# Reviewing a minibinder for an Ignisphaera aggregans exosome protein

The binder covers a patch of an exosome protein from Ignisphaera aggregans made up of a short helical stretch, neighbouring strands and loops. An exposed leucine lies among tyrosines, arginines and acidic side chains. The binder has 63 residues and meets this surface mainly with its second and third helices.

Target sequence: MRRDIEVTEITITTHCHATEDIEKVKKAFLNVIPRELHGSTKIDIEVLHGYYGNPITKLKSRFKNNEAIQVLKHILSLLSKSDISYILSSLELRYYKKSNKIYLRLDKQAAYLGRLALYEGDDAIVVEISFSVLKSLEAVKEYINRLYMELQNVDRSISSS

Starting binder: SKEEERMLRALAKEYEKMNAKELMELVQEYYAEGAPGKTIKLAEEFYWRKYAEEQKAAKKKNN

All structures and outcomes here are computed predictions, untested by experiment. Each variant is made from the working design, the best so far, and compared with it. Edits always refer to binder residues.

## Y47V

Y47, in the third helix, hydrogen-bonds to target E92 and packs against target L93. Relative to the working design, Y47V is predicted to bind far worse. The variant cannot be placed on the target with confidence. Valine is short and lacks a hydroxyl, so it likely sacrifices both contacts.

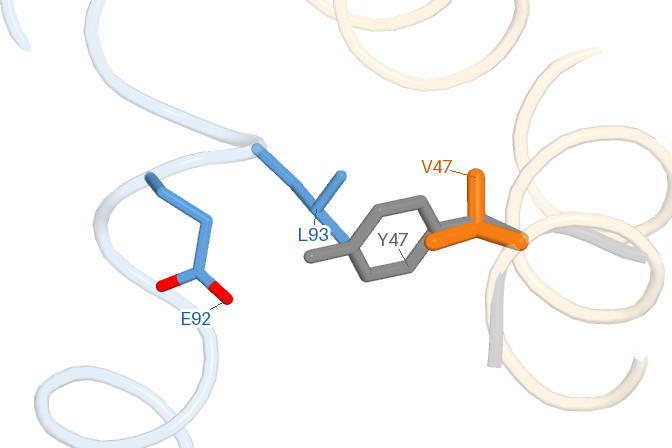
Y47V overlaid on the earlier pose near target E92 and L93, with the old side chain gray, the new one orange and target residues blue. Here and below, any dashes link polar atoms that lie close in one sampled model; some don't hold up in repeat predictions, and the text doesn't count them.

## V27E

V27, in the second helix, also rests against target L93. Following V27E, the binder is predicted to bind much more weakly, and no reliable pose emerges. A carboxylate pressed against leucine would give up water without gaining a polar partner, a plausible cost.

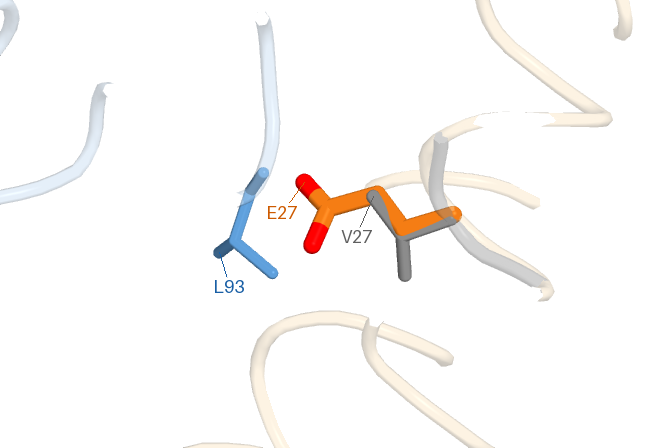
V27E overlaid on the earlier pose beside target L93.

## I40E

I40, in the third helix, only grazes target R105. The thing to know about I40E is that it greatly weakens the predicted interaction. Although glutamate could in principle pair with that arginine, the binding mode becomes uncertain. Such a light contact explains little; isoleucine may instead support the binder's own packing.

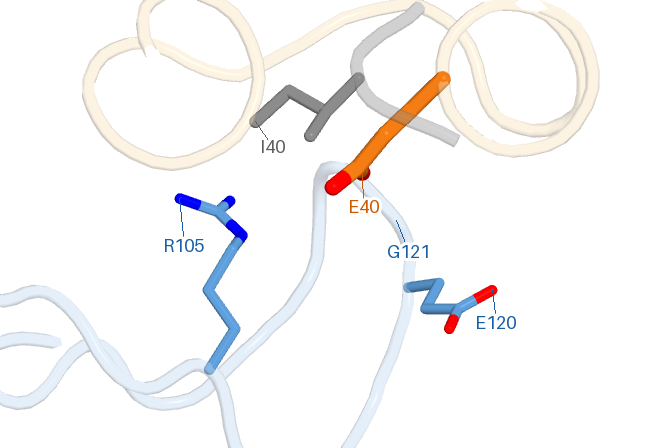
I40E with target R105, E120 and G121.

## Q28R, Y31S and K41R

In the second helix, Q28 hydrogen-bonds to the backbone of target E92 and touches L93, while Y31 lies against target L93, R94, Y103 and R105. K41, in the third helix, forms a salt bridge with target E120. Relative to the working design, this combination is expected to bind far worse, with no dependable pose. Losing the broad ring at 31 is a reasonable suspect, but the edits cannot be separated.

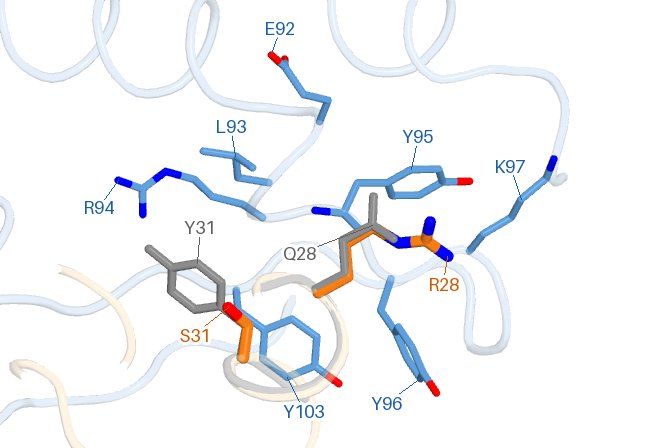
Y31S and Q28R overlaid on the earlier pose near target E92, L93, R94 and Y103.

## W48F

W48, in the third helix, covers target S90 and L93. Following W48F, predicted binding is much weaker. Phenylalanine keeps the L93 contact but loses S90, suggesting that a single ring is too small to span this part of the target helix.

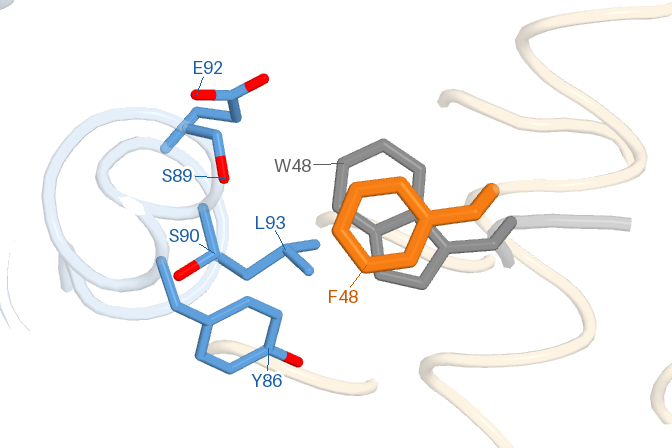
W48F with target Y86, S89, S90, E92 and L93.

## P36E

P36 sits in the loop before the third helix and brushes target D122. P36E sharply weakens the modelled interaction and leaves the binder without a credible placement. Charge repulsion from D122 may contribute, as may the loss of proline's restraint on the backbone.

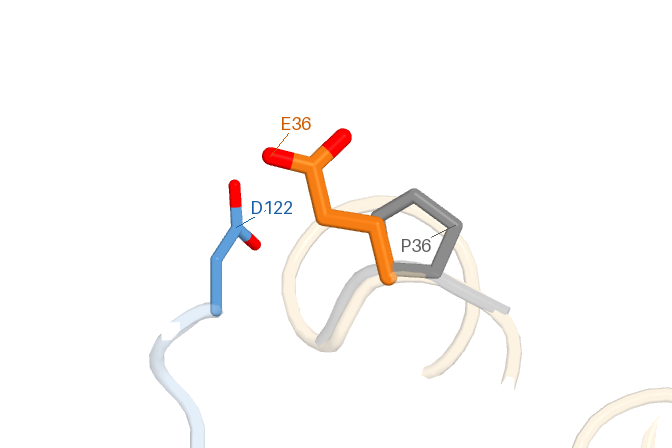
P36E overlaid on the earlier pose beside target D122.

## P36N

The same proline at the edge of target D122 now becomes a neutral, polar asparagine. Relative to the working design, P36N is predicted to bind far worse. N36 hydrogen-bonds to D122 and binder E29 gains contact with target Y96, but binder K38 loses its backbone hydrogen bond to D122. Since a neutral replacement also suffers, loop shape is a likelier common explanation than charge.

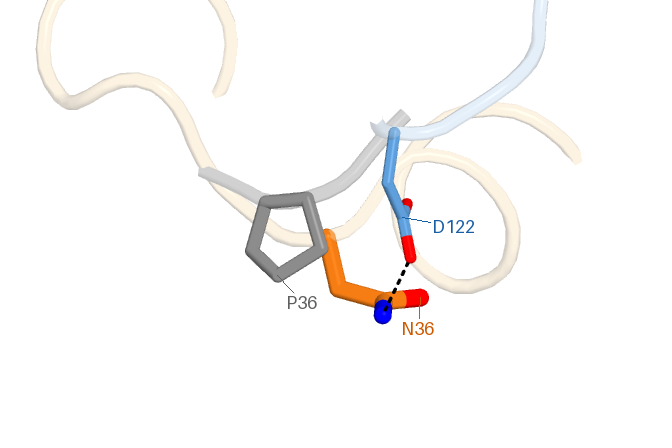
P36N beside target D122.

## E44K and Y47F

E44, in the third helix, touches target L93, and Y47 contacts both L93 and E92. Following E44K and Y47F, the binder is expected to bind more weakly. K44 hydrogen-bonds to target Y86 and pairs with E120, but lies near the positive R94, and binder K41 loses its own bridge to E120. F47 keeps L93 but cannot hydrogen-bond to E92. The new salt bridge seems merely to replace an old one, though either edit could cause the decline.

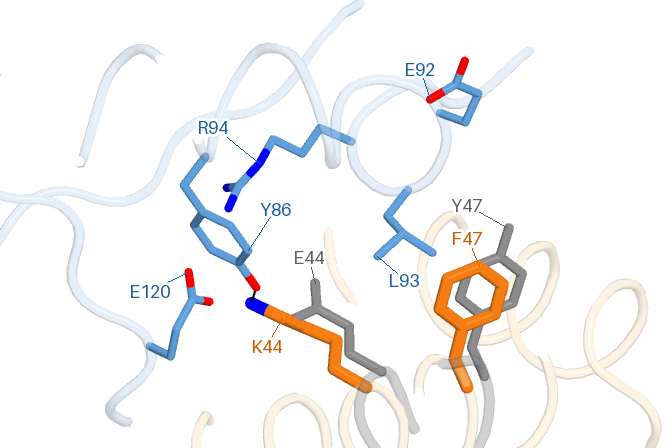
E44K and Y47F with target Y86, E92, L93, R94 and E120.

## Y31F, E33Q and K38R

Y31 lies against target L93, R94, Y103 and R105, while nearby E33 has no steady target contact. K38, early in the third helix, touches target D122 and hydrogen-bonds to it through the backbone. The thing to know about these edits is that together they strengthen the predicted interaction.

F31 keeps the same neighbours, so the ring appears sufficient for packing. Q33 stays clear of the target. R38 retains the backbone bond and adds a salt bridge to D122, and binder E29 now hydrogen-bonds to and packs against target Y96. The added polar contacts may explain the gain, but no edit is isolated. All three enter the working design.

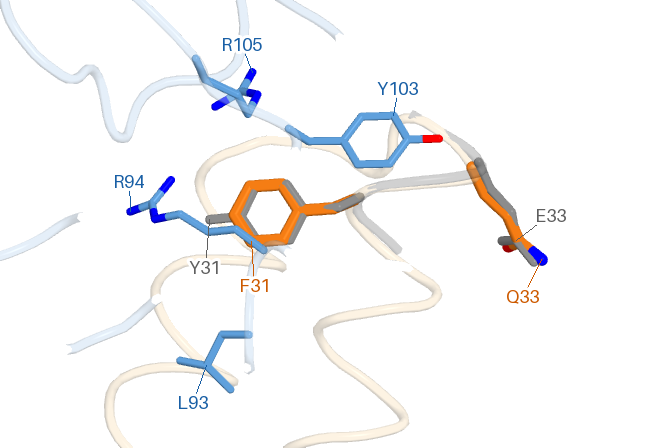
Y31F and E33Q with target L93, R94, Y103 and R105.

## P36Y

P36 still makes only glancing contact with target D122. Relative to the updated working design, P36Y is expected to bind far worse, and its position on the target is unresolved. An aromatic ring evidently offers no substitute for proline, consistent with a role in shaping the loop.

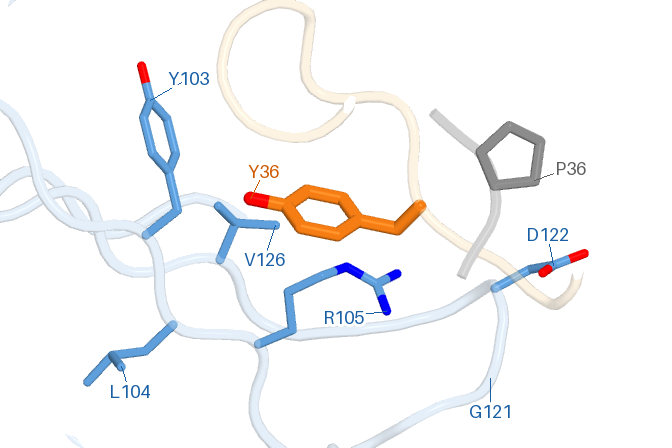
P36Y overlaid on the earlier pose near target Y103, R105, G121 and D122.

## Y47W

In this model of the working design, Y47 packs against target L93. Following Y47W, the binder is predicted to bind much more weakly. W47 touches target E92 and L93, and binder E44 gains contact with L93, but binder W48 loses it. The larger ring may crowd its neighbour off the leucine.

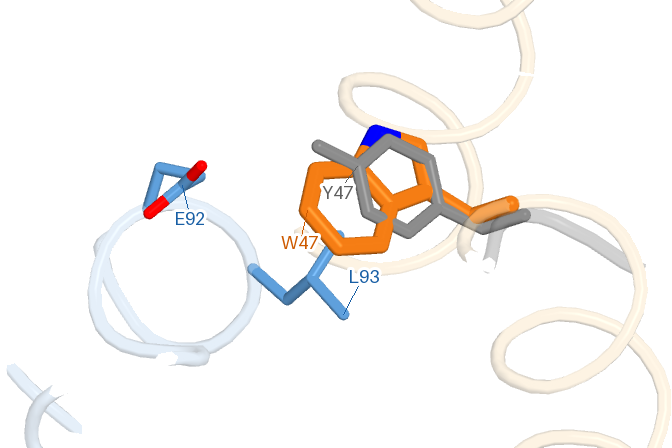
Y47W with target E92 and L93.

## Q28L

Q28 combines packing on target L93 with a hydrogen bond to the E92 backbone. Q28L greatly weakens the predicted interaction, leaving no trustworthy pose. Leucine could supply packing but has no side-chain hydrogen-bond donor, so the amide is probably what matters.

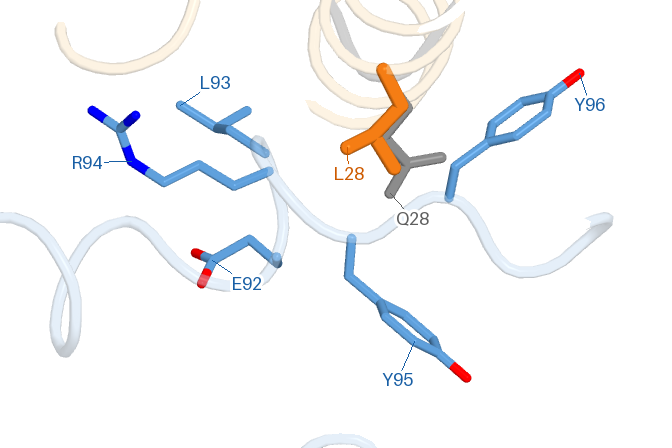
Q28L overlaid on the earlier pose along target E92 to Y96.

## E44S

In the current model, E44 hydrogen-bonds to target Y86. Relative to the working design, E44S is predicted to bind better. S44 only skims target L93, and binder W48 also loses a hydrogen bond to Y86, so the contacts do not explain the gain. A small neutral residue may be easier to accommodate near the acidic E120 and positive R94 than glutamate or lysine. E44S is carried forward.

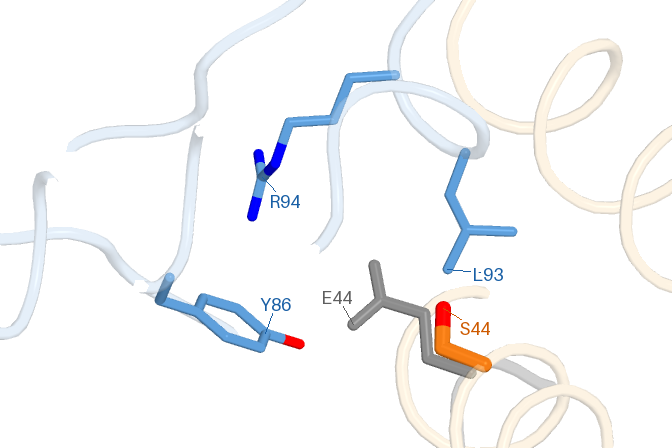
E44S with target Y86, L93 and R94.

## Y47W with S44 in place

With serine at 44, Y47 hydrogen-bonds to target E92 and packs against L93. Following Y47W in this setting, predicted binding is much weaker. W47 keeps only L93, and binder W48 again loses its contact there. The repeat supports the idea that adjacent tryptophans compete for the leucine.

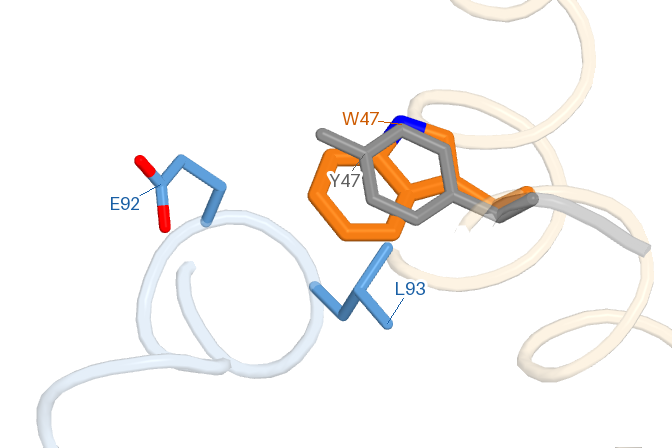
Y47W with target E92 and L93.

## E29D, A32R and Y47Q

In the second helix, E29 hydrogen-bonds to and packs against target Y96, and A32 nestles against target Y96 and Y103. Y47 contacts target E92 and L93. The thing to know about this trio is that it severely weakens the modelled interaction. No convincing pose remains. Shorter reach at 29, crowding at 32 and the missing ring at 47 are all possible causes.

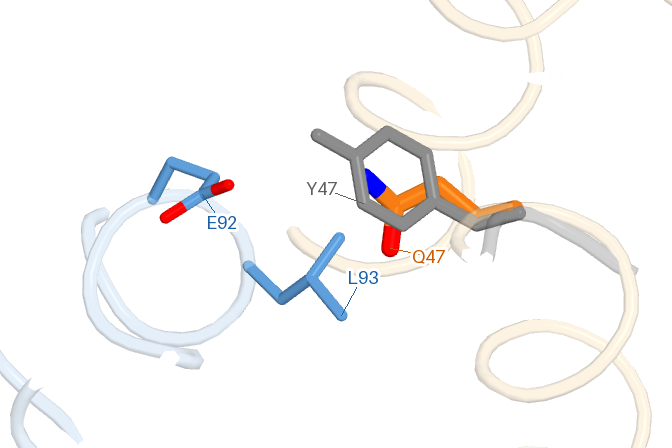
Y47Q overlaid on the earlier pose near target E92 and L93.

## M24Q and Y51K

M24, in the second helix, packs against target E92 and L93. Y51, in the third, has no lasting target contact. Relative to the working design, the variant with both edits is expected to bind better.

Q24 keeps L93 and hydrogen-bonds to the E92 backbone, while K51 forms a salt bridge with the E92 side chain. Binder Y47 and W48 also pack against E92, although W48 loses target S89. Giving both parts of this glutamate a polar partner plausibly helps, but the credit cannot be divided. Both edits join the working design.

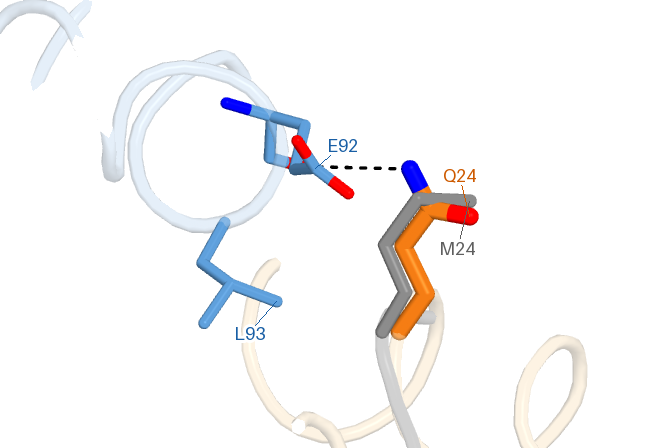
M24Q with target E92 and L93.

## Q24F and I40F

Q24 bonds to the target's E92 backbone and touches L93, whereas I40 barely reaches target R105. Following Q24F and I40F, the binder is expected to bind much more weakly, with no well-defined pose. Methionine at 24 was tolerated without that hydrogen bond, so a poor fit of one or both rigid rings may matter too.

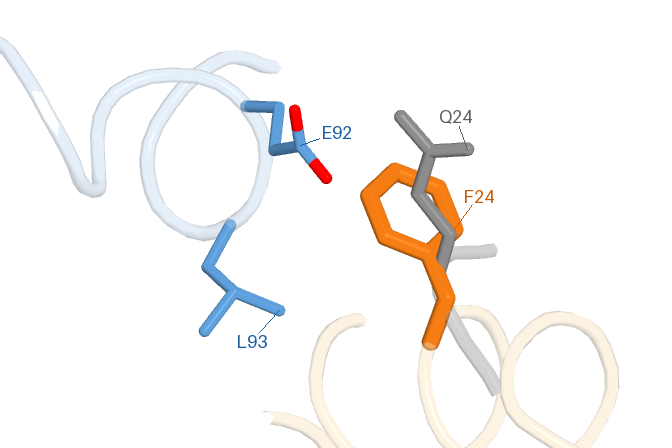
Q24F with target E92 and L93.

## F31Y, R38K and W48Y

F31 packs against target L93, R94, Y103 and R105. R38 forms a salt bridge and a backbone bond with target D122, and W48 spans target S90, E92 and L93. Together, these edits weaken the predicted interaction.

Y31 adds hydrogen bonds to target R94 and E120, and binder A35 gains a backbone bond to target R105. However, K38 only brushes E120 and D122, Y48 keeps just L93, and binder K41 loses E120. The new hydrogen bonds apparently do not repay the lost salt bridges and packing, though no single edit can be blamed.

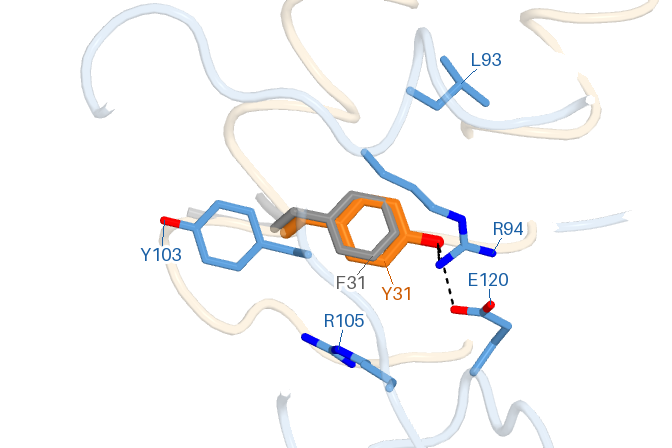
F31Y with target L93, R94, Y103, R105 and E120.

## E29L and P36I

E29 hydrogen-bonds to and packs against target Y96, and P36 lightly touches target D122. Relative to the working design, this variant is predicted to bind far worse. L29 keeps the packing but loses the hydrogen bond. I36 presses against D122, and binder R38 loses its salt bridge there. This fits the earlier sensitivity of the loop, although E29L may contribute.

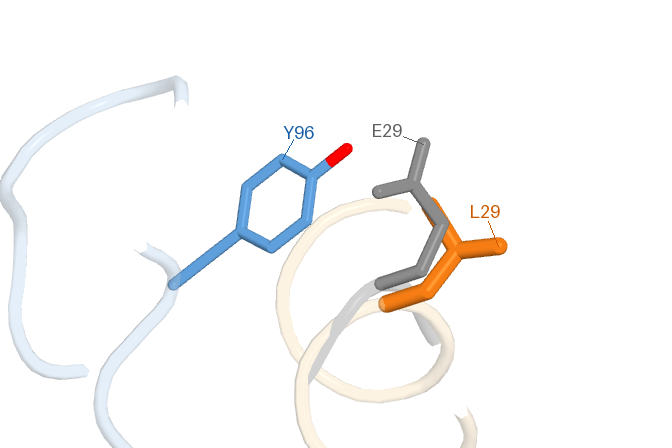
E29L beside target Y96.

## The resulting design

The best design carries M24Q, Y31F, E33Q, K38R, E44S and Y51K. It is predicted to bind far better than the starting binder, with a confidently modelled interface.

Final binder: SKEEERMLRALAKEYEKMNAKELQELVQEYFAQGAPGRTIKLASEFYWRKKAEEQKAAKKKNN

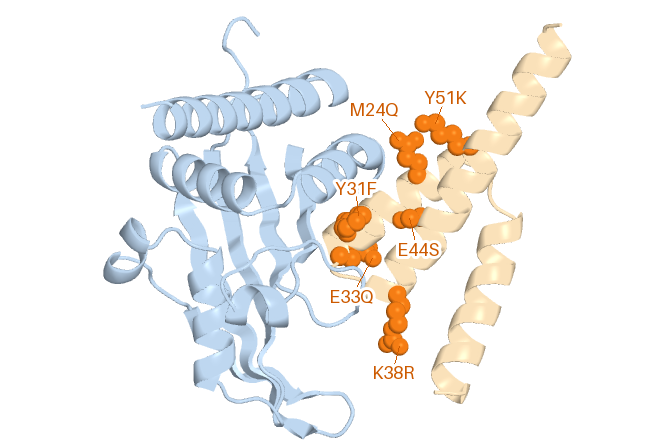
The final complex, with the target pale blue, the binder pale orange and side chains that differ from the start as orange spheres.

## What this target wants

The predictions favor enclosing target L93 with binder V27, F31, Y47 and W48. Position 27 suits a nonpolar side chain and 31 an aromatic ring that also reaches target R94, Y103 and R105. Tyrosine at 47 and tryptophan at 48 fare best, and even aromatic replacements are disfavored.

Around this core, the models favor well-placed polar partners. Binder Q24 and Q28 bond to the target's E92 backbone, with Q28 also reaching Y95, while Y47 and K51 engage E92. Binder R38 and K41 pair with target D122 and E120, and the backbone at 37 and 38 also holds D122. Binder E29 and the small A32 meet target Y96. The support for Q24, F31, R38 and K51 comes from combined edits.

The predictions also favor serine at 44 and keeping P36 and I40, despite their light contacts. They argue against charge at 27, a purely nonpolar side chain at 28, and new contacts that displace established ones.